Q: What is the target, and where does the binder sit on it?

A: It is a nuclear transport factor 2 family protein from Pseudomonadota, possibly one domain of it. The site is a pocket formed by strands and helices, rich in aromatic residues and bordered by charged ones. Every structure and binding outcome here is computed, not measured.

Q: Here is the target: MSSEVSAVEKMLQVYFDGLYEGDTKKLGEAFHPASHLYAAAGDGKATDWPRGEWFKMVEGRPSGKAKGSARADRIVSIDFSGPTTAIAKVECQLPPRYFTDYLTLLKVDGRWQIISKTFHTVTKES

And here is the starting minibinder, 81 residues long: SERELRERMNEVGSGEWREAKRRILREIDEKIRELERNIGENPGYAELMIRKLKKLKREIERHDYSYDVMVDLYEPVLYFH

Predicted complex (target, then binder):
């Protein structure tokens, strides 16, 4: 139990670091190759990006680190259904955008990996 | 006020709405041209973004979306988390 929580927390830290740094090698350690990213769109439909398309986006834009953006990462909860399956709720930011992620997790070949990211974005004006 | 203008831009069919729609479509075209000019720097990113922006342009042209909906469709193409 505590070793699985620590393993998930380590992987989530790799996710937070990869995201902030724009580092698709780190993100590739955290995200399974078959993973997808989802959000609700303004037209009432779902957006659906395979990991590979998302990586191209991440590689082509300035990272939060390159922009010196304020960082605030938080693990809200980790809920295990069994030895290979969990969901993590996390928060992170790239001001003026603030994200809540629901990360579904699988343990595959002895490693915890993100198989889906469903997220909500709040944009705050200052 | 800016708040009042934004409210009218969200009124589909208003003059302010038509102008906001034209402006967003021009912004999309300008972004596509920028990506085309710089494609040699990052071809994979540029090809992906051009494809998504062209698809978005067609969606906006075919639908009478409010201003806020058009923005909510456009921003994720640029800033997908």
């Amino acid at each position: 139990m505590s070793s699985e929580v620590s393993a998930v927390e380590k992987m989530l830290q790799v996710y937070f670091d990869g995201l902030y740094e724009g580092d698709t090698k780190k993100l590739g350690e955290a995200f399974h190759p078959a993973s997808h990213l989802y959000a609700a769109a303004g037209d009432g439909k779902a957006t659906d990006w395979p990991r590979g398309e998302w990586f191209k986006m991440v590689e082509g834009r300035p990272s939060g680190k390159a922009k010196g953006s304020a960082r605030a990462d938080r693990i809200v909860s980790i809920d295990f259904s069994g030895p290979t399956t969990a969901i993590a709720k996390v928060e992170c930011q790239l001001p003026p955008r603030y994200f809540t992620d629901y990360l579904t997790l699988l343990k595959v070949d002895g490693r915890w990996q993100i198989i889906s990211k469903t997220f909500h974005t709040v944009t705050k004006e200052s | 006020s800016e708040r009042e203008l934004r409210e009218r831009m969200n009124e589909v069919g208003s003059g302010e709405w038509r102008e906001a729609k034209r402006r967003i479509l021009r912004e999309i075209d300008e972004k596509i041209r920028e990506l085309e000019r710089n494609i040699g720097e990052n071809p994979g990113y540029a090809e992906l973004m051009i494809r998504k922006l062209k698809k978005l342009k067609r969606e906006i042209e075919r639908h009478d979306y409010s201003y806020d909906v058009m923005v909510d469709l456009y921003e994720p193409v640029l800033y997908f988390h």

How do they meet?

A: The binder's third helix lies against the target's Trp49, Glu53, Lys56 and Met57, while its fourth touches target Asp43 and Arg97. Its tail, Phe80 and His81, reaches into the pocket. Each mutant is made from the best binder so far, the baseline, and compared with it.

Q: Binder Asp72, in the fourth helix, grazes target Gly42. Does Asp72 to Lys weaken or strengthen the association?

A: It is predicted to weaken it, so Asp72 stays. The lysine still only grazes Gly42, and the backbone of binder Phe80 loses its hydrogen bond to target Trp54. The charge reversal may be unfavorable, but the contacts give no clear explanation.

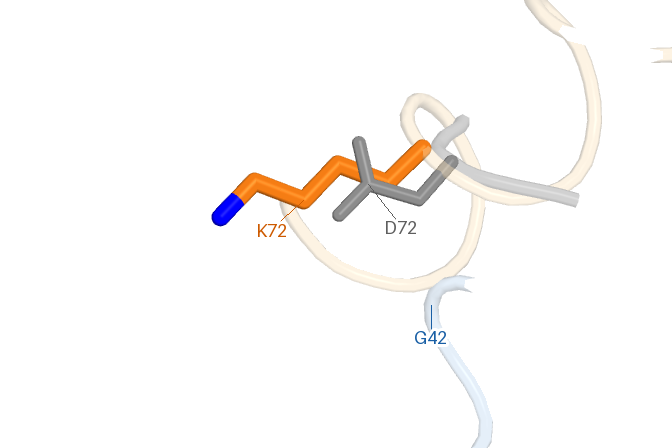
Asp72 to Lys beside target Gly42, with the old side chain gray, the new one orange and target residues blue. In every panel, a dashed line is a polar contact in that particular model; some don't hold up in repeat predictions, and the text doesn't count them.

Q: Glu36, in the binder's second helix, has no lasting contact with the target. If Glu36 to Lys were built, would it beat the baseline?

A: Probably not; they are predicted to be about even, and the baseline stands. The lysine finds no partner either. The bond from binder Phe80 to target Trp54 disappears here too, suggesting that its loss alone costs little.

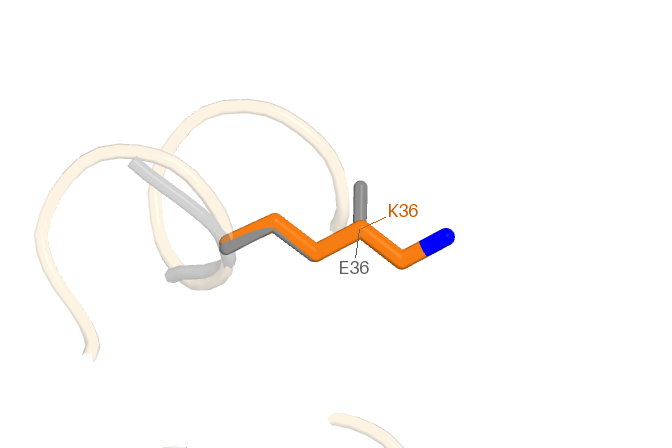
Glu36 to Lys, with no target residue near enough to draw.

Q: Binder Glu59, in the third helix, lacks a steady partner. His81 nestles against target Leu19, Phe99, Lys117 and Phe119, hydrogen-bonding to Asp101 and Lys117 and, through its backbone, to Trp54 and Lys117. Does Glu59 to Lys with His81 to Gln hold on more tightly?

A: Seemingly not; the predicted grip loosens greatly, and neither is kept. The binder cannot be placed reliably on the target. Losing the well-connected histidine is the likelier cause, though this pair cannot establish that.

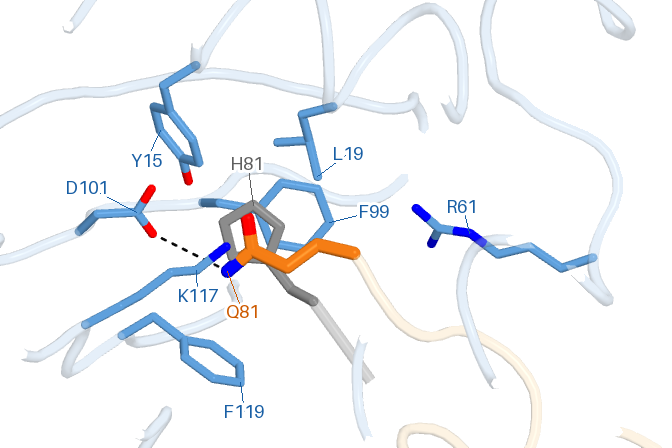
His81 to Gln among target Leu19, Phe99, Asp101, Lys117 and Phe119.

Q: Binder Arg51, in the third helix, forms a salt bridge with target Glu53. What happens to binding with Arg51 to Lys?

A: It is expected to stay about the same, so Arg51 remains. The shorter lysine loses the bridge, and binder Phe80 again lets go of target Trp54. That bridge apparently contributes little.

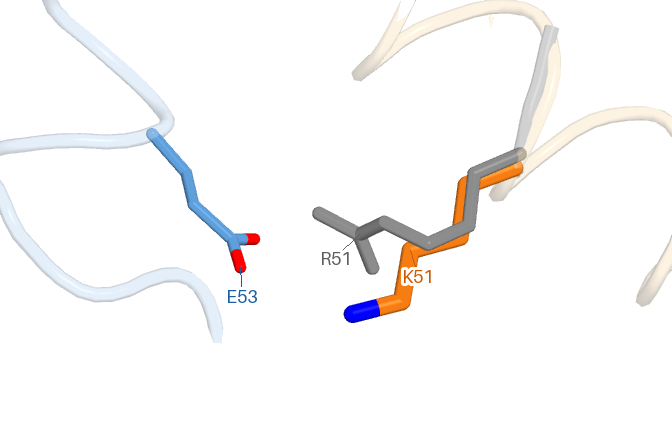
Arg51 to Lys beside target Glu53.

Q: Binder Phe80 rests against target Leu37, Thr47, Trp49, Met57 and Phe119, its backbone bonding to Trp54 and Arg61. Tell me if Phe80 to Asn compromises binding.

A: Yes, predicted binding is severely compromised, and the mutation is dropped. No dependable bound arrangement emerges. A small polar amide probably cannot fill the greasy space that suits a phenyl ring.

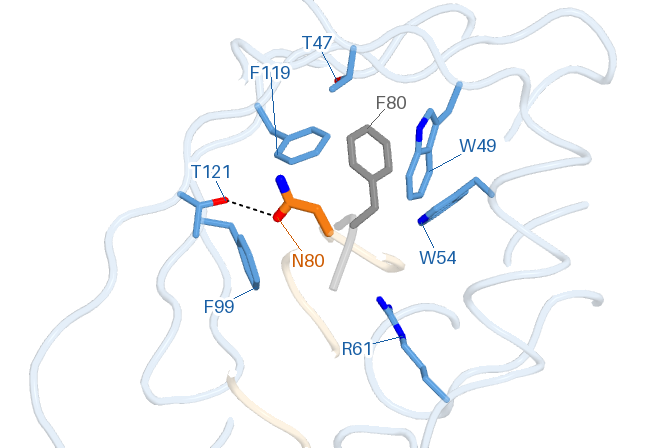
Phe80 to Asn among target Thr47, Trp49, Trp54, Arg61 and Phe119.

Q: Take binder Asp72, by target Gly42, and binder His81, bonded to target Asp101 and Lys117. Does Asp72 to Arg with His81 to Asp weaken or strengthen the association?

A: It weakens it greatly in the prediction, leaving the binder's position uncertain and the baseline unchanged. An aspartate might repel target Asp101 while giving up the ring's packing, but the mutations' effects cannot be separated.

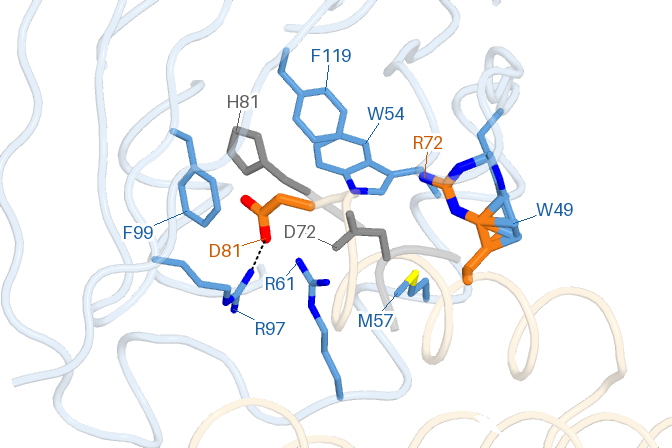
His81 to Asp and Asp72 to Arg, with target Trp54, Arg61, Phe99 and Phe119.

Q: Neither Glu59 nor the fourth helix's Tyr74 steadily touches the target. Would a binder with Glu59 to Arg and Tyr74 to Leu beat the baseline?

A: Most likely, yes; it is predicted to bind better and becomes the baseline. Arg59 forms a salt bridge with target Asp43, while Leu74 has no steady partner. Binder Val69 now meets Asp43 too, and binder Glu75 hydrogen-bonds to target Thr123, although Phe80 loses its contacts with target Thr47 and Trp54. Swapping a negative charge for a positive one near an acidic loop plausibly helps, but Leu74 may also contribute.

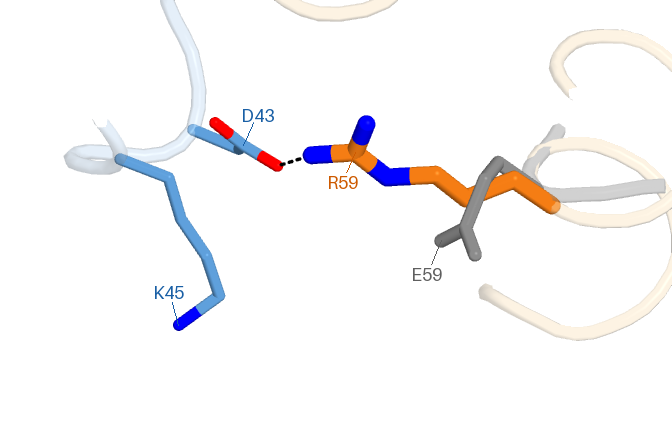
Glu59 to Arg near target Asp43 and Lys45.

Q: Glu7, in the binder's first helix, makes no stable target contact, while His81 occupies the pocket. Does Glu7 to Asp with His81 to Gln grip more tightly?

A: Seemingly not; the modelled grip is far looser, with no trustworthy placement, and both are discarded. Suspicion again falls on replacing the histidine.

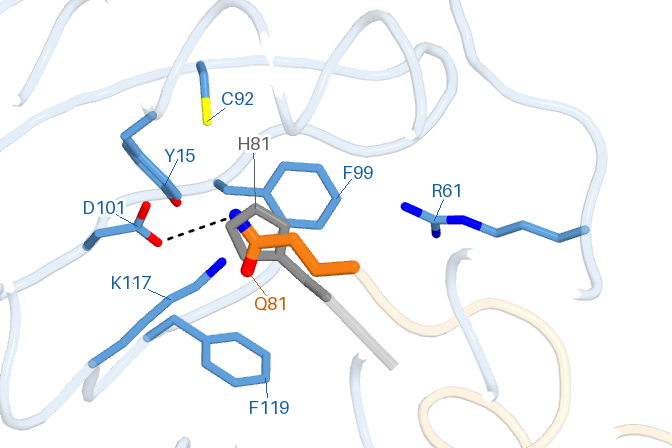
His81 to Gln with target Tyr15, Phe99, Asp101 and Lys117.

Q: What happens with His81 to Gln alone, replacing the ring that sits by target Phe99, Asp101 and Lys117?

A: Predicted binding falls steeply, so His81 stays. The binder has no reliable position, and this mutation is enough to account for the earlier losses that included it. Glutamine can hydrogen-bond, but presumably cannot match a flat ring that both fits among aromatics and holds its polar atoms in place.

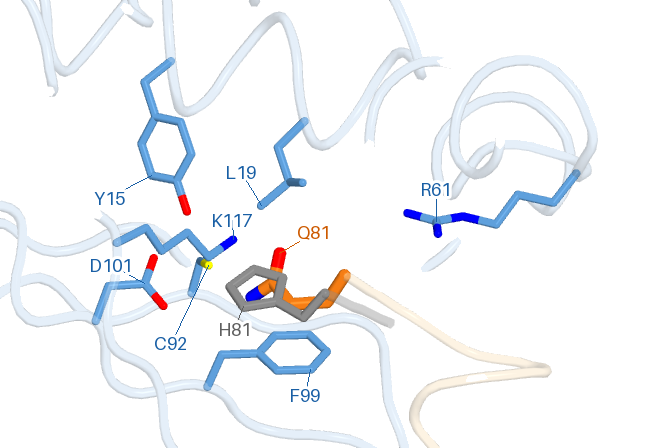
His81 to Gln amid target Tyr15, Leu19, Phe99, Asp101 and Lys117.

Q: Binder Arg59 pairs with target Asp43, and Phe80 now lies against target Leu37, Trp49 and Phe119. Tell me if Arg59 to Lys with Phe80 to Tyr compromises binding.

A: Yes, computed binding suffers badly, and neither carries forward. Lys59 keeps the salt bridge. Tyr80 retains target Trp49 and the backbone bond to Arg61, but trades Leu37 and Phe119 for Trp54 and Met57. Other contacts shift too, with binder Lys52 leaving target Trp49 and binder Val69 leaving target Asp43. The added hydroxyl may fit the hydrophobic pocket poorly, though its effect is not isolated.

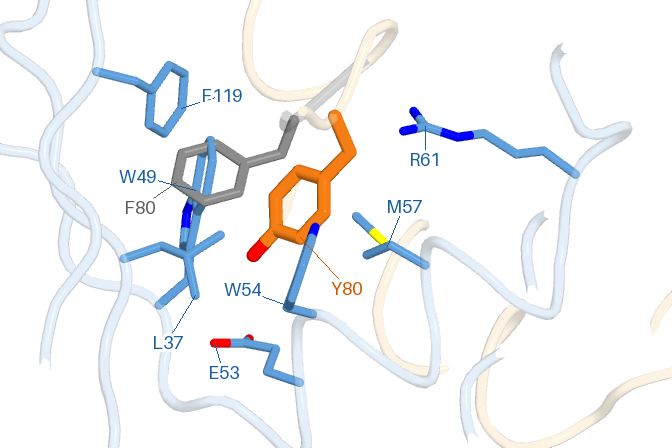
Phe80 to Tyr among target Leu37, Trp49, Trp54, Met57 and Phe119.

Q: Tyr65, in a binder loop, brushes target Asp43, and Glu75 hydrogen-bonds to target Thr123. Does Tyr65 to Glu with Glu75 to Asp weaken or strengthen the association?

A: It is predicted to weaken it sharply, so both are set aside. No convincing complex emerges. Glu65 might repel target Asp43, and the shorter Asp75 might not reach Thr123; either mutation could be responsible.

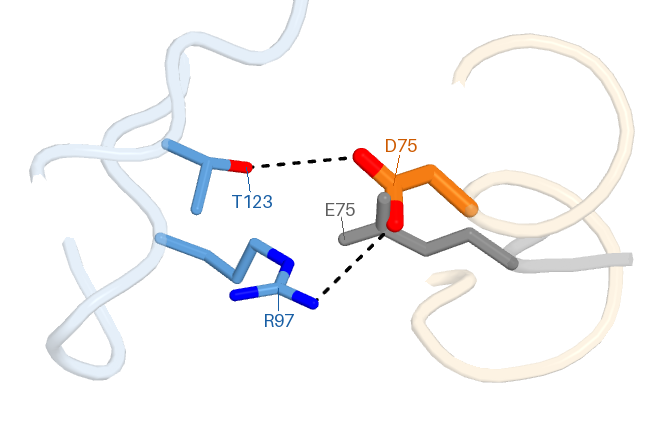
Glu75 to Asp near target Arg97 and Thr123.

Q: In the binder's fourth helix, Asp72 skims target Gly42 and Leu73 leans on target Asp43. Would Asp72 to Gly with Leu73 to Tyr beat the baseline?

A: Probably not; it is expected to fall short, and is not kept. Gly72 lightly touches target Ala41 and Gly42, while Tyr73 rests on Ala41 and Asp43. The added contact does not explain the decline, though glycine may destabilize the helix.

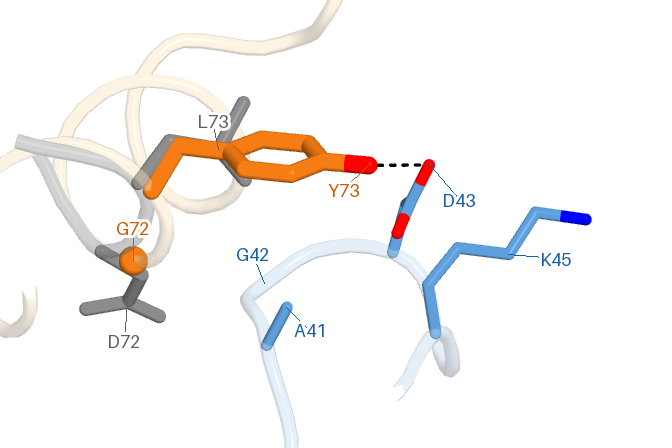
Leu73 to Tyr and Asp72 to Gly beside target Ala41, Gly42 and Asp43.

Q: Asp64 sits in a binder loop without a regular target partner. Does Asp64 to Pro hold on more tightly?

A: Seemingly not; its predicted grip stays similar, and Asp64 remains. Proline makes no lasting contact either, and the loop appears to tolerate its stiffness.

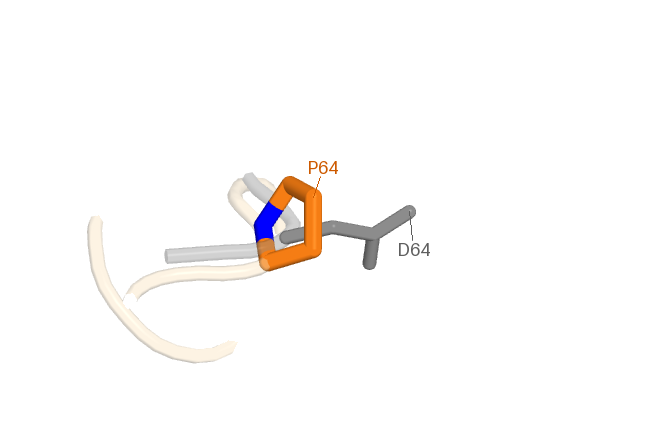
Asp64 to Pro, with no target residue within drawing distance.

Q: Binder Gly44, in the third helix, just reaches target Lys56, while Phe80 contacts target Leu37, Trp49 and Phe119. What happens with Gly44 to Tyr and Phe80 to Tyr?

A: Binding is expected to drop a long way, so the baseline holds. The binder's placement becomes uncertain. Both mutants carrying Tyr80 fare badly, which points toward that residue, although a bulky Tyr44 could also interfere.

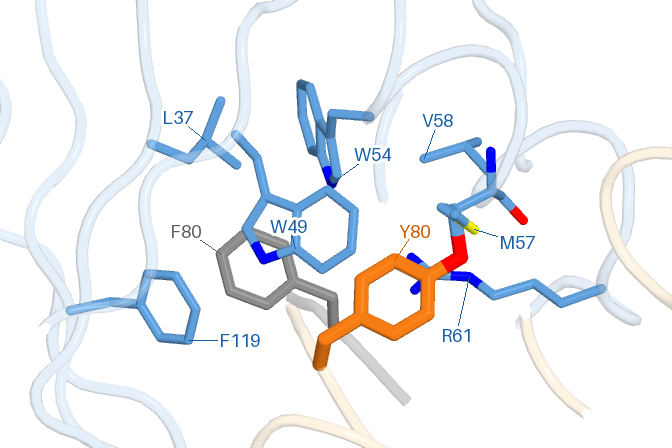
Phe80 to Tyr with target Leu37, Trp49, Val58, Arg61 and Phe119.

Q: Binder Gly44 and Tyr65 make only glancing contact with target Lys56 and Asp43, respectively. Tell me if Gly44 to Ala with Tyr65 to Met compromises binding.

A: No, predicted binding is intact, but about level, so neither is adopted. Ala44 settles against Lys56, while Met65 has no steady partner. Binder Tyr79 gains contact with target Arg61, and binder Glu75 loses its bond to target Thr123. Small gains and losses may cancel.

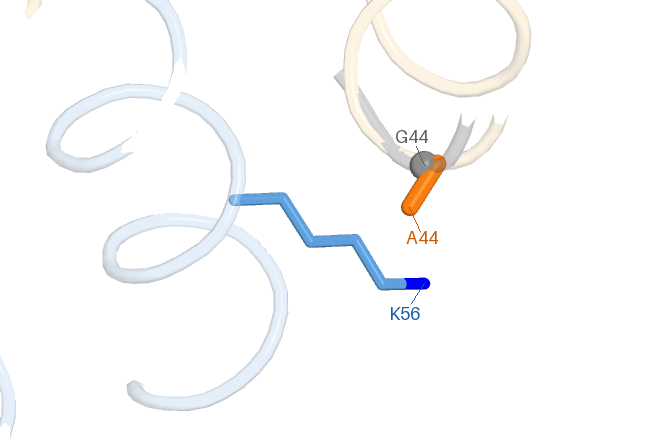
Gly44 to Ala beside target Lys56.

Q: Pro76, in the binder's fourth helix, grazes target Trp49. Does Pro76 to Gln weaken or strengthen the association?

A: It is predicted to strengthen it greatly, and this mutant becomes the baseline. Gln76 hydrogen-bonds to the backbone of target Ala40 and to Thr47, and fits against Ala41 and Thr47. Binder Asp72 now rests on target Gly42 and bonds to its backbone, while Phe80 regains target Thr47. The amide likely reaches polar groups on the target's strands that proline cannot bond to, and removing proline may also regularize the helix.

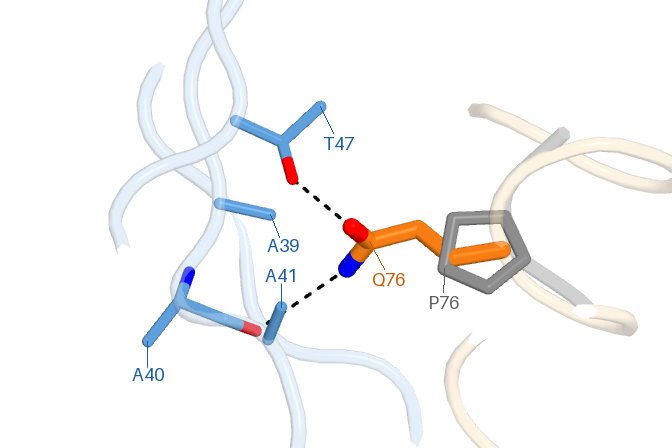
Pro76 to Gln with target Ala39, Ala40, Ala41 and Thr47.

Q: Leu78, in that same binder helix, lightly touches target Met57 and Arg61. If Leu78 to Trp were built, would it beat the baseline?

A: Probably not; they are modelled as roughly even, so Leu78 stays. Tryptophan only brushes the same residues, though binder Phe80 gains contact with target Trp54. The extra bulk seems to find no hollow to fill.

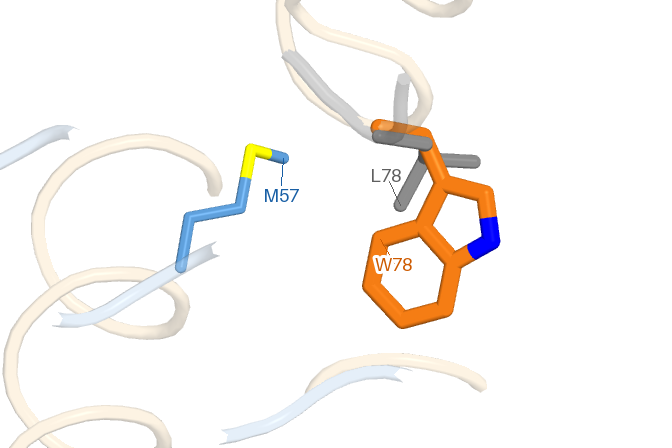
Leu78 to Trp beside target Met57.

Q: Which design comes out best overall?

A: The one carrying Glu59 to Arg, Tyr74 to Leu and Pro76 to Gln. It is predicted to bind far better than the start, with a confidently modelled interface.

Its sequence is: SERELRERMNEVGSGEWREAKRRILREIDEKIRELERNIGENPGYAELMIRKLKKLKRRIERHDYSYDVMVDLLEQVLYFH

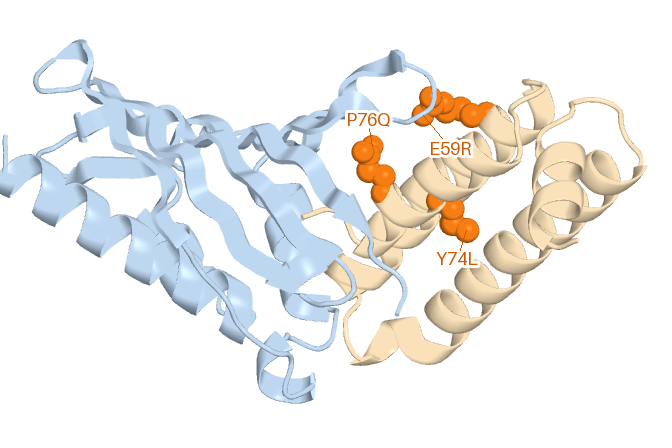
The whole final complex, with the target pale blue, the binder pale orange and the changed side chains Arg59, Leu74 and Gln76 as orange spheres.

Q: What does this target want from a binder?

A: The predictions favor a tail anchored by rings: Phe80 against target Leu37, Trp49, Met57 and Phe119, and His81 packed beside target Phe99 while bonding to Asp101 and Lys117. They also favor glutamine at binder position 76, hydrogen-bonding to target Ala40 and Thr47.

At the target's Gly42 and Asp43 loop, they favor keeping binder Asp72 and Leu73 and placing a positive Arg59, whose benefit is seen only alongside Leu74. Binder Tyr45, Leu48 and Met49 cover target Met57, though no mutant tests them.

They argue against trading either tail ring for a smaller polar side chain, or putting lysine at binder position 72. Paired mutations also cast doubt on Tyr80, Gly72 and an acid at position 65. Changes at binder positions that scarcely reach the target, such as 36, 64 and 78, bring no predicted gain.